Edits to a nanobody against acylphosphatase

The binder covered a patch of acylphosphatase made up of a loop, the helix that follows it, and the strand and tail at the C-terminus. This surface mixed exposed aromatic side chains with arginines and acidic residues.

Target sequence: MKAVHIIVHGVVQGVGFRYFVWRRARAYNIHGWVRNRPDGTVEILAQGEEGMLNEFIKEVKIGPPAAHVTRVDIQESSPDFTLNDFEIRF

Starting nanobody sequence: EVQLVESGGGLVQPGGSLRLSCAASGRSFIVLAMGWYRQAPGKGRELVAGINAASGSTGYADSVKGRFTISRDNAKNTLYLQMNSLRPEDTAVYYCAFILVPADDPDGIDDDYWGQGTLVTVSS

Modelled complex:
Amino acid sequence: MKAVHIIVHGVVQGVGFRYFVWRRARAYNIHGWVRNRPDGTVEILAQGEEGMLNEFIKEVKIGPPAAHVTRVDIQESSPDFTLNDFEIRF
Amino acid sequence: EVQLVESGGGLVQPGGSLRLSCAASGRSFIVLAMGWYRQAPGKGRELVAGINAASGSTGYADSVKGRFTISRDNAKNTLYLQMNSLRPEDTAVYYCAFILVPADDPDGIDDDYWGQGTLVTVSS
Repeated sequence: MKAVHIIVHGVVQGVGFRYFVWRRARAYNIHGWVRNRPDGTVEILAQGEEGMLNEFIKEVKIGPPAAHVTRVDIQESSPDFTLNDFEIRF
Repeated sequence: EVQLVESGGGLVQPGGSLRLSCAASGRSFIVLAMGWYRQAPGKGRELVAGINAASGSTGYADSVKGRFTISRDNAKNTLYLQMNSLRPEDTAVYYCAFILVPADDPDGIDDDYWGQGTLVTVSS
């Protein structure tokens, strides 16, 4: 079990990014959440099996068709075992 | 096209109760998240309570824990906030918010939808 905290920069809000991330997280069995930050970035907490998490991160760096990702900041974090699904948050 | 209609606000004495309702209507959509916010005069909008549409998990601001209960009726796309033991500091305009995405569109663009607000005044 590995966990990461991700901040996605670019044209990433209002482009379907949260829904894209939610769908991909389910495909890779990733638990955590995604939200829009007031500064225009997208924040993700993602945890799962390391190989699947790495594939999930690759897709986040691409984003949905309408997005334009310019930078992705990734930090390792401690797994939170109370997270048993992937959620879109405010 | 998507409409959120809040109701249930009003004037109430300290210690009283109110129940807010918010109904979402319009075209076919998937509900991703739901919540109640409030904005007191001269302050920013703050999250009061939220519920995740998939898991049903709830969260509350510390200032309302034990007094407010968020709930939903998924068949009606309706969100509720039961407010008990009301205090003067709960006075604010309360807004419901939904995160929605068009149904049956895998490339759908999710967006935040806000009601127009309902005023709650707690005063003796």

Residues were numbered sequentially along each chain, without an antibody numbering scheme. All structures and effects described here were model predictions, and none was checked by experiment.

In the starting model, the binder's A33 (CDR1), Y37 (framework), A97 and I99 (both CDR3) gathered around target F90. Binder L32 and V101 lay against target Y19, and D110 and D112 in CDR3 formed salt bridges with target R18. Each candidate was compared with the parent sequence, the best design up to that point.

The first candidate, L32G/G35R in CDR1, was strongly disfavored by the calculation. Binder L32 had rested against target Y19 and I88, while G35 only grazed target F90. The candidate could not be placed reliably on the target. Removing the leucine's hydrophobic surface or crowding F90 with an arginine could each have been responsible. The starting design remained the parent sequence.

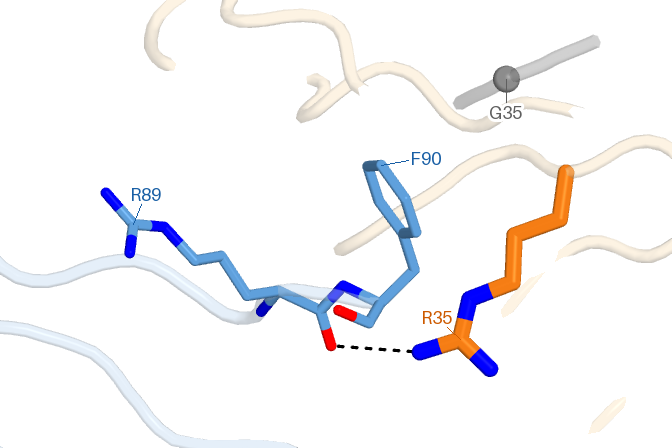
G35R beside target R89 and F90, with the old side chain in gray, the new one in orange and target residues in blue. Here and below, any dashes link polar atoms that lie close in one sampled model; a bond that most other predictions lack is treated as absent in the text.

A53G/A54F/G108W ranked better and became the parent sequence. In CDR2, position 53 made no lasting contact in either form, but position 54 went from brushing target D85 to lying against W22 of the target helix. In CDR3, G108 had skimmed target G16 and Y19, whereas the tryptophan settled against Y19 and R23. Binder P106 lost its backbone hydrogen bond to target R23, and I109 its contact with target G16. The new rings plausibly outweighed those losses by covering exposed helix side chains, although the credit could not be divided from this candidate alone.

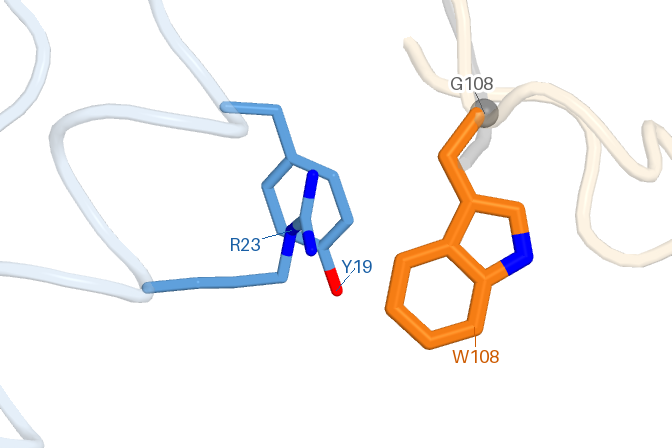
G108W with target Y19 and R23.

F54N/V101I/I109Q was predicted to weaken binding greatly and was dropped. In the parent sequence, these three binder positions had met target W22, Y19 and V15, respectively. No dependable model of the new complex emerged. Two hydrophobic side chains had become polar amides, which probably suited their partners less well, but the larger side chain at 101 may also have mattered.

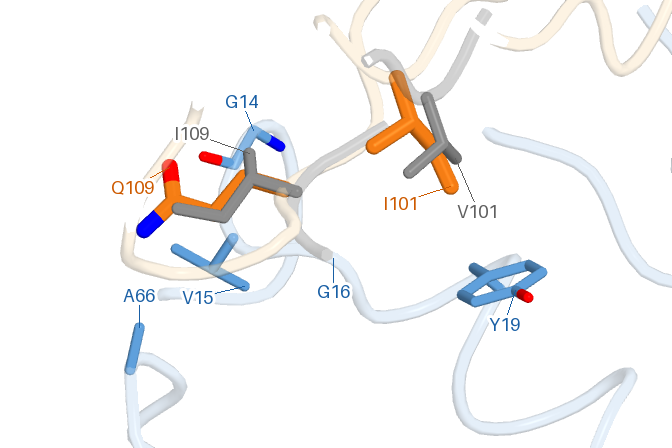
I109Q and V101I near target V15, G16 and Y19.

The calculation also went heavily against G35E/I109F. The binder shifted on the target: E35 formed a salt bridge with target R18 and contacted F90, while F109 left target V15 for F20 and P65. Binder L32, N52 and P106 picked up contacts, but Y37 and A97 came away from target F90, and N52 from target E87. The new salt bridge apparently could not pay for the rearrangement, and neither edit was kept.

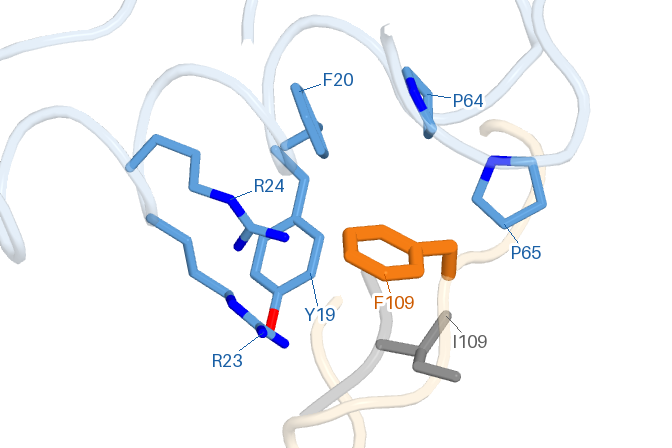
I109F near target F20, R23 and P65, with the old binder superimposed on the new pose.

P102Y, in CDR3, was expected to help and was carried into the parent sequence. Neither the proline nor the tyrosine held a steady contact with the target, so the contacts did not explain the gain. Replacing a proline frees the backbone and might have let the loop sit more comfortably.

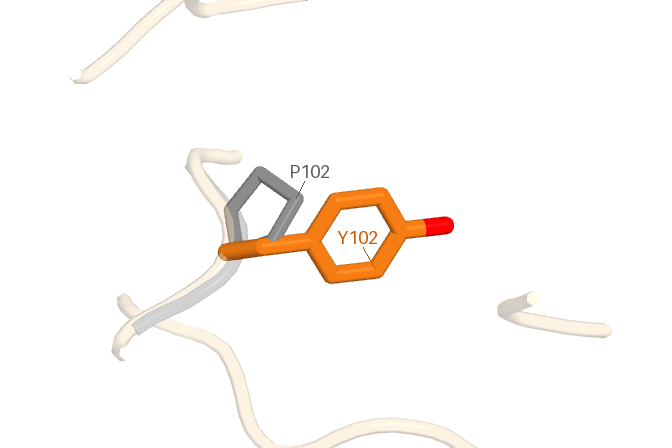
P102Y, with no target residue near enough to be drawn.

I109L ranked worse and was not retained. Both side chains lay against V15 in the target loop, so the contacts offered no explanation. Isoleucine branches closer to the backbone than leucine does, and that shape may have fitted the site or supported CDR3 better.

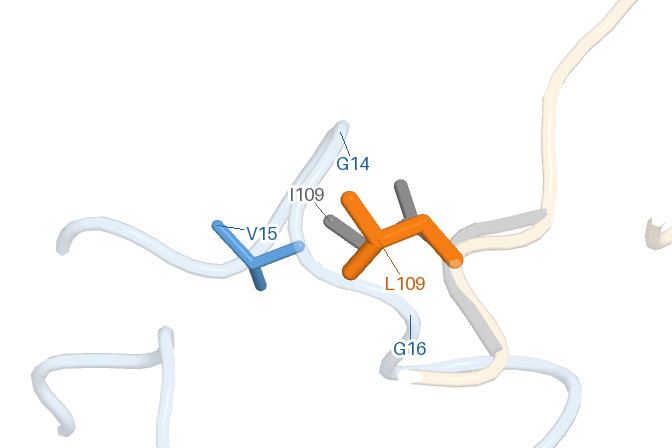
I109L beside target G14, V15 and G16.

Reverting the tryptophan with W108G was predicted to weaken binding. Its contacts with target Y19 and R23 gave way to a glancing approach to G16 and Y19. This single edit showed that W108 contributed in its own right, probably because a broad indole ring can cover both a tyrosine and an arginine side chain. W108 stayed.

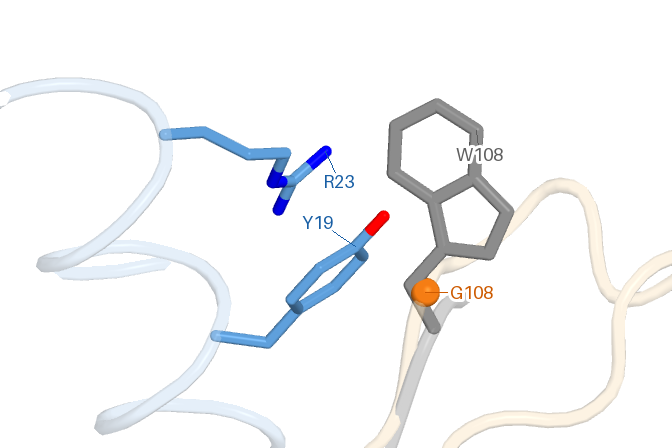
W108G with target Y19 and R23.

S55N/S57R/D112G was expected to hurt badly and was set aside. The two CDR2 serines had been at the fringe of the interface, S55 near target D85 and E87 and S57 near E87, while D112 had formed a salt bridge with target R18. The candidate's position on the target was left uncertain. Losing that charge pair was a plausible cause, and offering an arginine to the acidic patch did not rescue the combination.

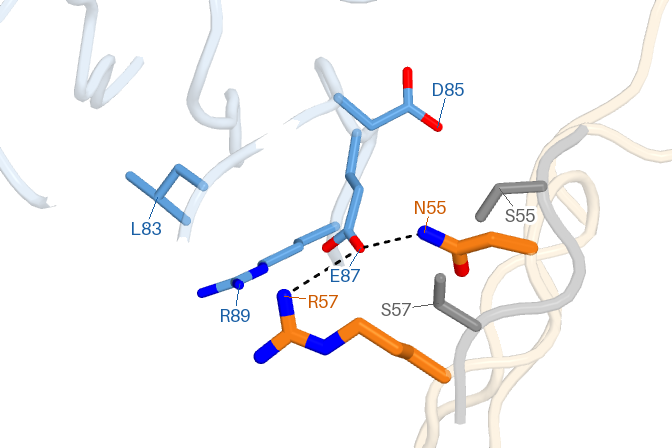
S57R and S55N near target D85, E87 and R89.

L32D/A97G/F98H ranked far below the parent sequence, which was kept. Binder L32 had covered target Y19 and I88, A97 had met target F90, and F98 had touched F90 only lightly. Again no trustworthy pose was found. As with the earlier glycine, aspartate at 32 removed hydrophobic contact, but both results came with other edits, so the need for leucine remained an inference.

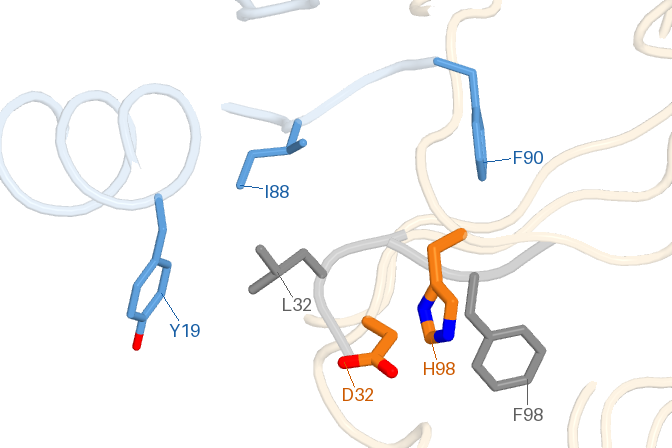
L32D and F98H near target Y19, I88 and F90, with the variant superimposed on the earlier design's pose.

For N52D/I109L, the predicted loss of binding was large, and the candidate was discarded. L109 still met target V15. Position 52 in CDR2 stayed against target E87, but now brought a negative charge close to another. Since I109L alone had cost less in the same parent sequence, the additional penalty pointed to N52D, most likely through repulsion.

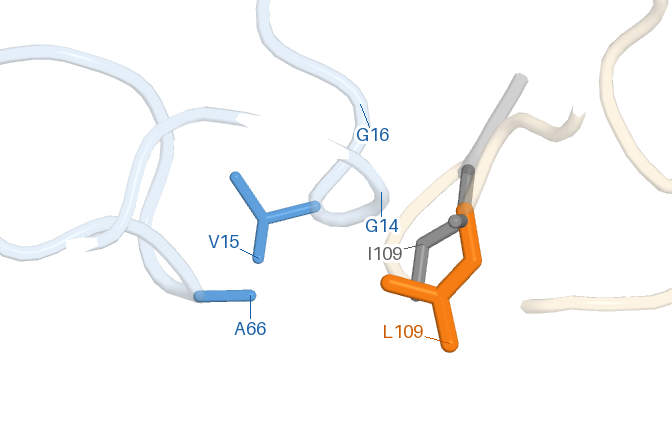
I109L near target V15, G16 and A66.

F54Q/A97V/D110T was strongly disfavored and went no further. Q54 still reached target W22 and V97 still reached target F90. The clearest change was at binder position 110, where aspartate had contacted target G16, R18 and Y19, paired with the charge of R18 and hydrogen-bonded to the Y19 backbone. Threonine merely rested against R18. The missing carboxylate was a likely cause, though the other edits could have contributed.

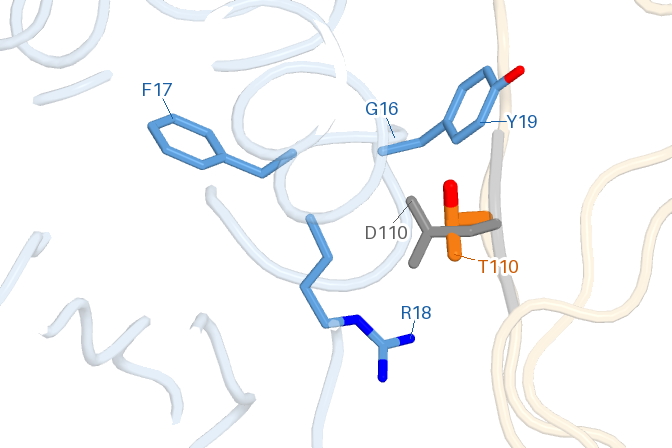
D110T with target G16, F17, R18 and Y19.

The CDR3 pair A103E/D111Y was favored by the calculation and joined the parent sequence. Position 103 stayed clear of the target, and position 111 only skirted target R18 before and after. The changes appeared elsewhere: binder F54 gained contact with target Y19, and D110 left Y19 to hydrogen-bond with the backbone of target G16 and R18. Backbone NH groups at the start of a helix are good partners for a carboxylate, so the pair may have acted indirectly by seating D110 there.

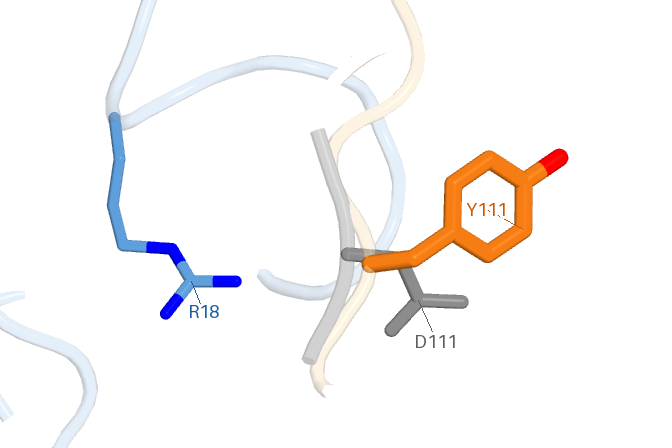
D111Y beside target R18.

I30V/F54D/I99K ranked much worse and was rejected. Binder I30 in CDR1 had been marginal, just reaching target Y19, but F54 had lain against target Y19 and W22, and I99 against R18, I88 and F90. The candidate gave no reliable binding pose. Two largely hydrophobic contacts had been handed to charged residues, and a lysine near target R18 could have added repulsion.

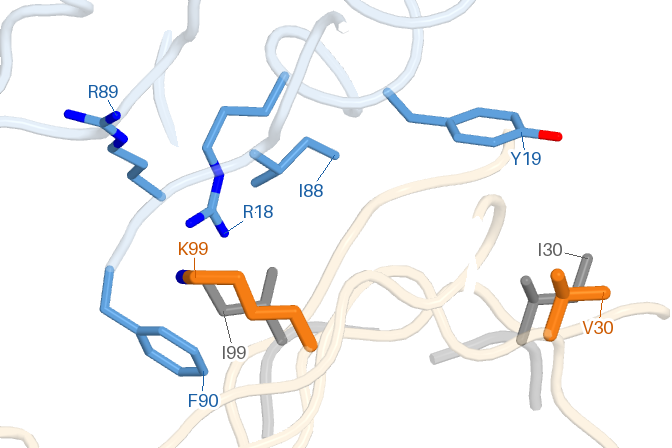
I99K and I30V near target R18, Y19, I88 and F90.

M34L/F54Y/D112E, chemically a mild set of edits, was predicted to weaken binding sharply. Binder position 34 still only brushed target F90. Y54 kept target W22 but exchanged Y19 for R26, with which it formed a hydrogen bond, and E112 kept the R18 salt bridge while also reaching F90. Binder S55, D110 and W114 gained contacts, but N52 left target E87 and D110 lost its hydrogen bond to the R18 backbone. The contacts did not clearly account for so large a drop, and the parent sequence stood.

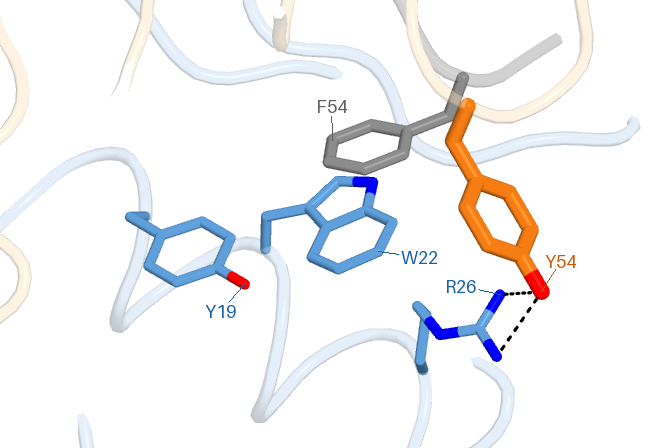
F54Y with target Y19, W22 and R26.

The calculation strongly disfavored L32Y/F54Y, which was not adopted. Binder Y32 kept target Y19 and I88 and added W22, while Y54 again traded target Y19 for a hydrogen bond to R26. Touching more of the target was therefore no guarantee of a better rank. Two tyrosines may have crowded W22, or the hydroxyl at 54 may have drawn the ring away from Y19, but F54Y was never tried alone.

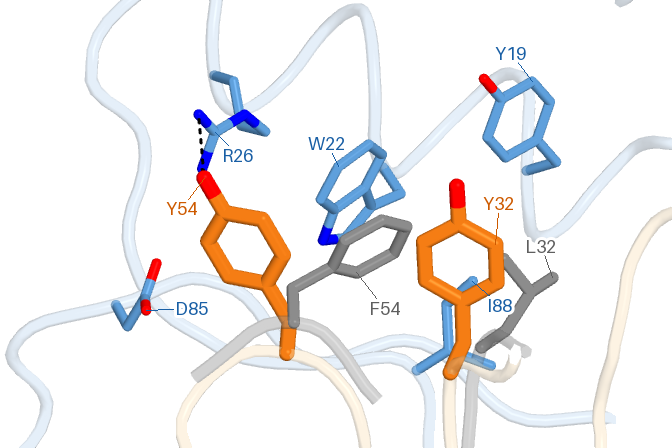
L32Y and F54Y near target Y19, W22, R26 and I88.

W108G, repeated in the updated parent sequence, was again expected to hurt. Here the tryptophan had rested on target Y19, and glycine hardly reached G16 and Y19. Binder F54 also lost Y19, while D110 gained a hydrogen bond to the backbone of target F17. Covering Y19 seemed to matter more than that added bond, and W108 was retained.

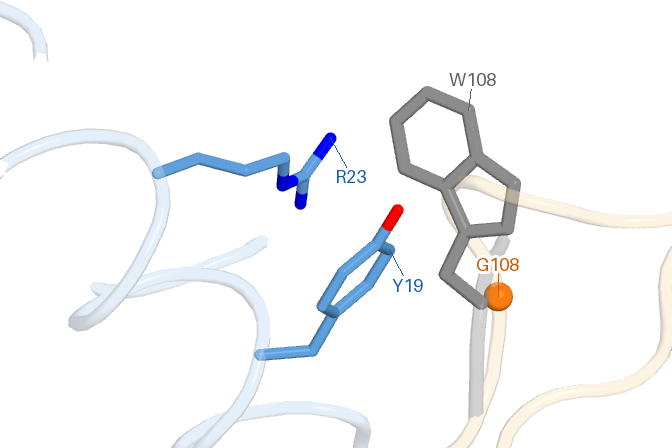
W108G in the updated parent sequence, with target Y19 and R23.

I109L/D112I ranked far worse, leaving the parent sequence unchanged. L109 kept target V15, but I112 gave up the salt bridge to target R18 and lay against F90. Binder D110 gained a hydrogen bond to the target V15 backbone while losing its packing and backbone bond with R18, and I99 lost target I88. I109L had already been unfavorable alone, and the loosened hold on R18 probably added to the cost.

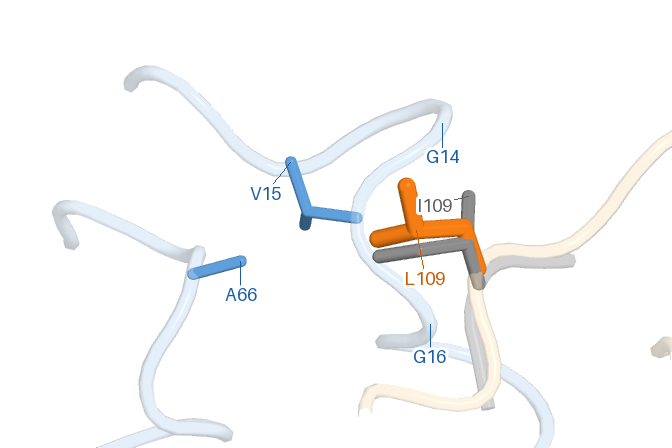
I109L with target G14, V15, G16 and A66.

D110Y was predicted to weaken binding severely and was not carried forward. The binder's aspartate had nestled against target G16 and R18, hydrogen-bonding to both backbones and forming a salt bridge with R18. With tyrosine, the complex could not be modelled with confidence. This edit isolated the position and, in agreement with the D110T candidate, suggested that the site called for a compact, negatively charged side chain.

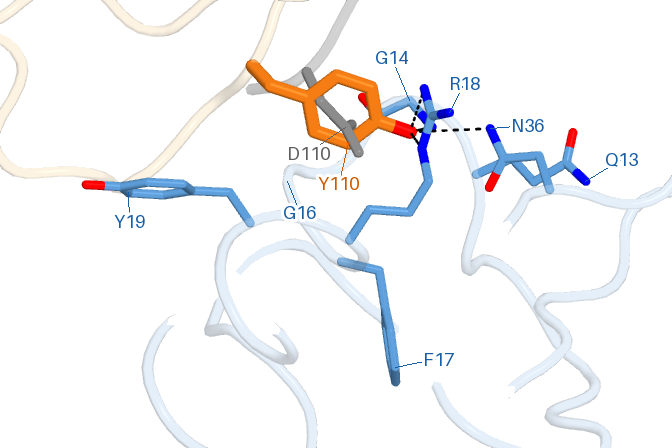
D110Y near target G16, F17, R18 and Y19.

F54L/I99Y/I109L was expected to hurt considerably and was dropped. Binder L54 held target W22 but not Y19, and L109 stayed on target V15. Y99 kept target R18 and I88 and hydrogen-bonded to the Y19 backbone, but lost F90. Binder N52 left target E87, and D110 again exchanged its packing and backbone bond with R18 for a bond to V15. Poorer coverage of the aromatic residues and the displaced aspartate were both plausible causes.

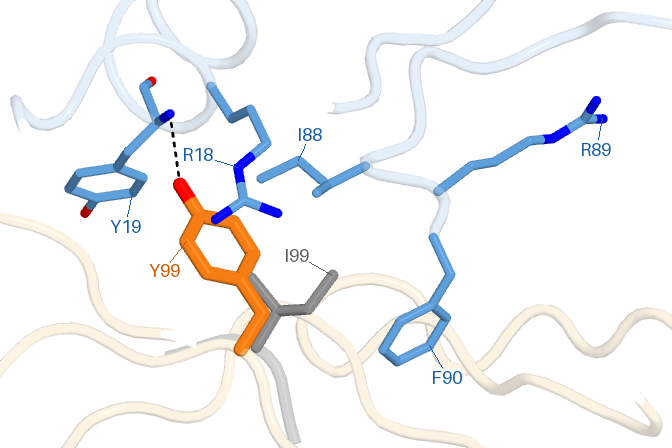
I99Y with target R18, Y19, I88 and F90.

The best design overall was the parent sequence reached with A103E/D111Y, carrying A53G/A54F/P102Y/A103E/G108W/D111Y relative to the start. It ranked far better than the starting design, and its interface was predicted with confidence.

Final sequence: EVQLVESGGGLVQPGGSLRLSCAASGRSFIVLAMGWYRQAPGKGRELVAGINGFSGSTGYADSVKGRFTISRDNAKNTLYLQMNSLRPEDTAVYYCAFILVYEDDPDWIDYDYWGQGTLVTVSS

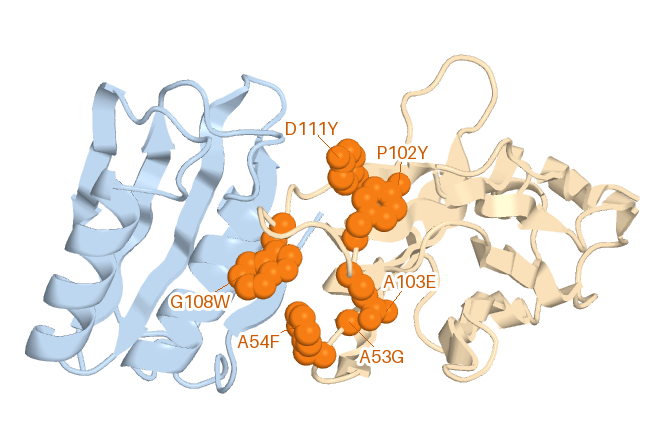
The whole final complex, with the target in pale blue, the binder in pale orange and the side chains that differ from the start as orange spheres.

The predictions favored a binder that met target R18 and the start of its helix with acidic side chains: D110 against the backbone and the arginine, and D112 as a further charge partner. They favored hydrophobic cover on target Y19 and W22, supplied by binder L32, F54, V101 and W108, and a snug enclosure of target F90 by A33, Y37, A97 and I99. Isoleucine at binder position 109 suited target V15 better than leucine, and neutral N52 suited target E87 better than aspartate. Support was most direct for D110, W108, I109 and N52, along with Y102, which helped without a steady target contact. The other preferences rested on contacts and combined edits.

The calculations argued against removing the acids at binder positions 110 and 112, placing an acid beside target E87, or putting charged or polar residues at the hydrophobic contacts. Large side chains at binder position 35, next to target F90, appeared only in poorly ranked candidates, as did new hydrogen bonds and salt bridges gained at the expense of the existing fit around target R18, Y19 and F90.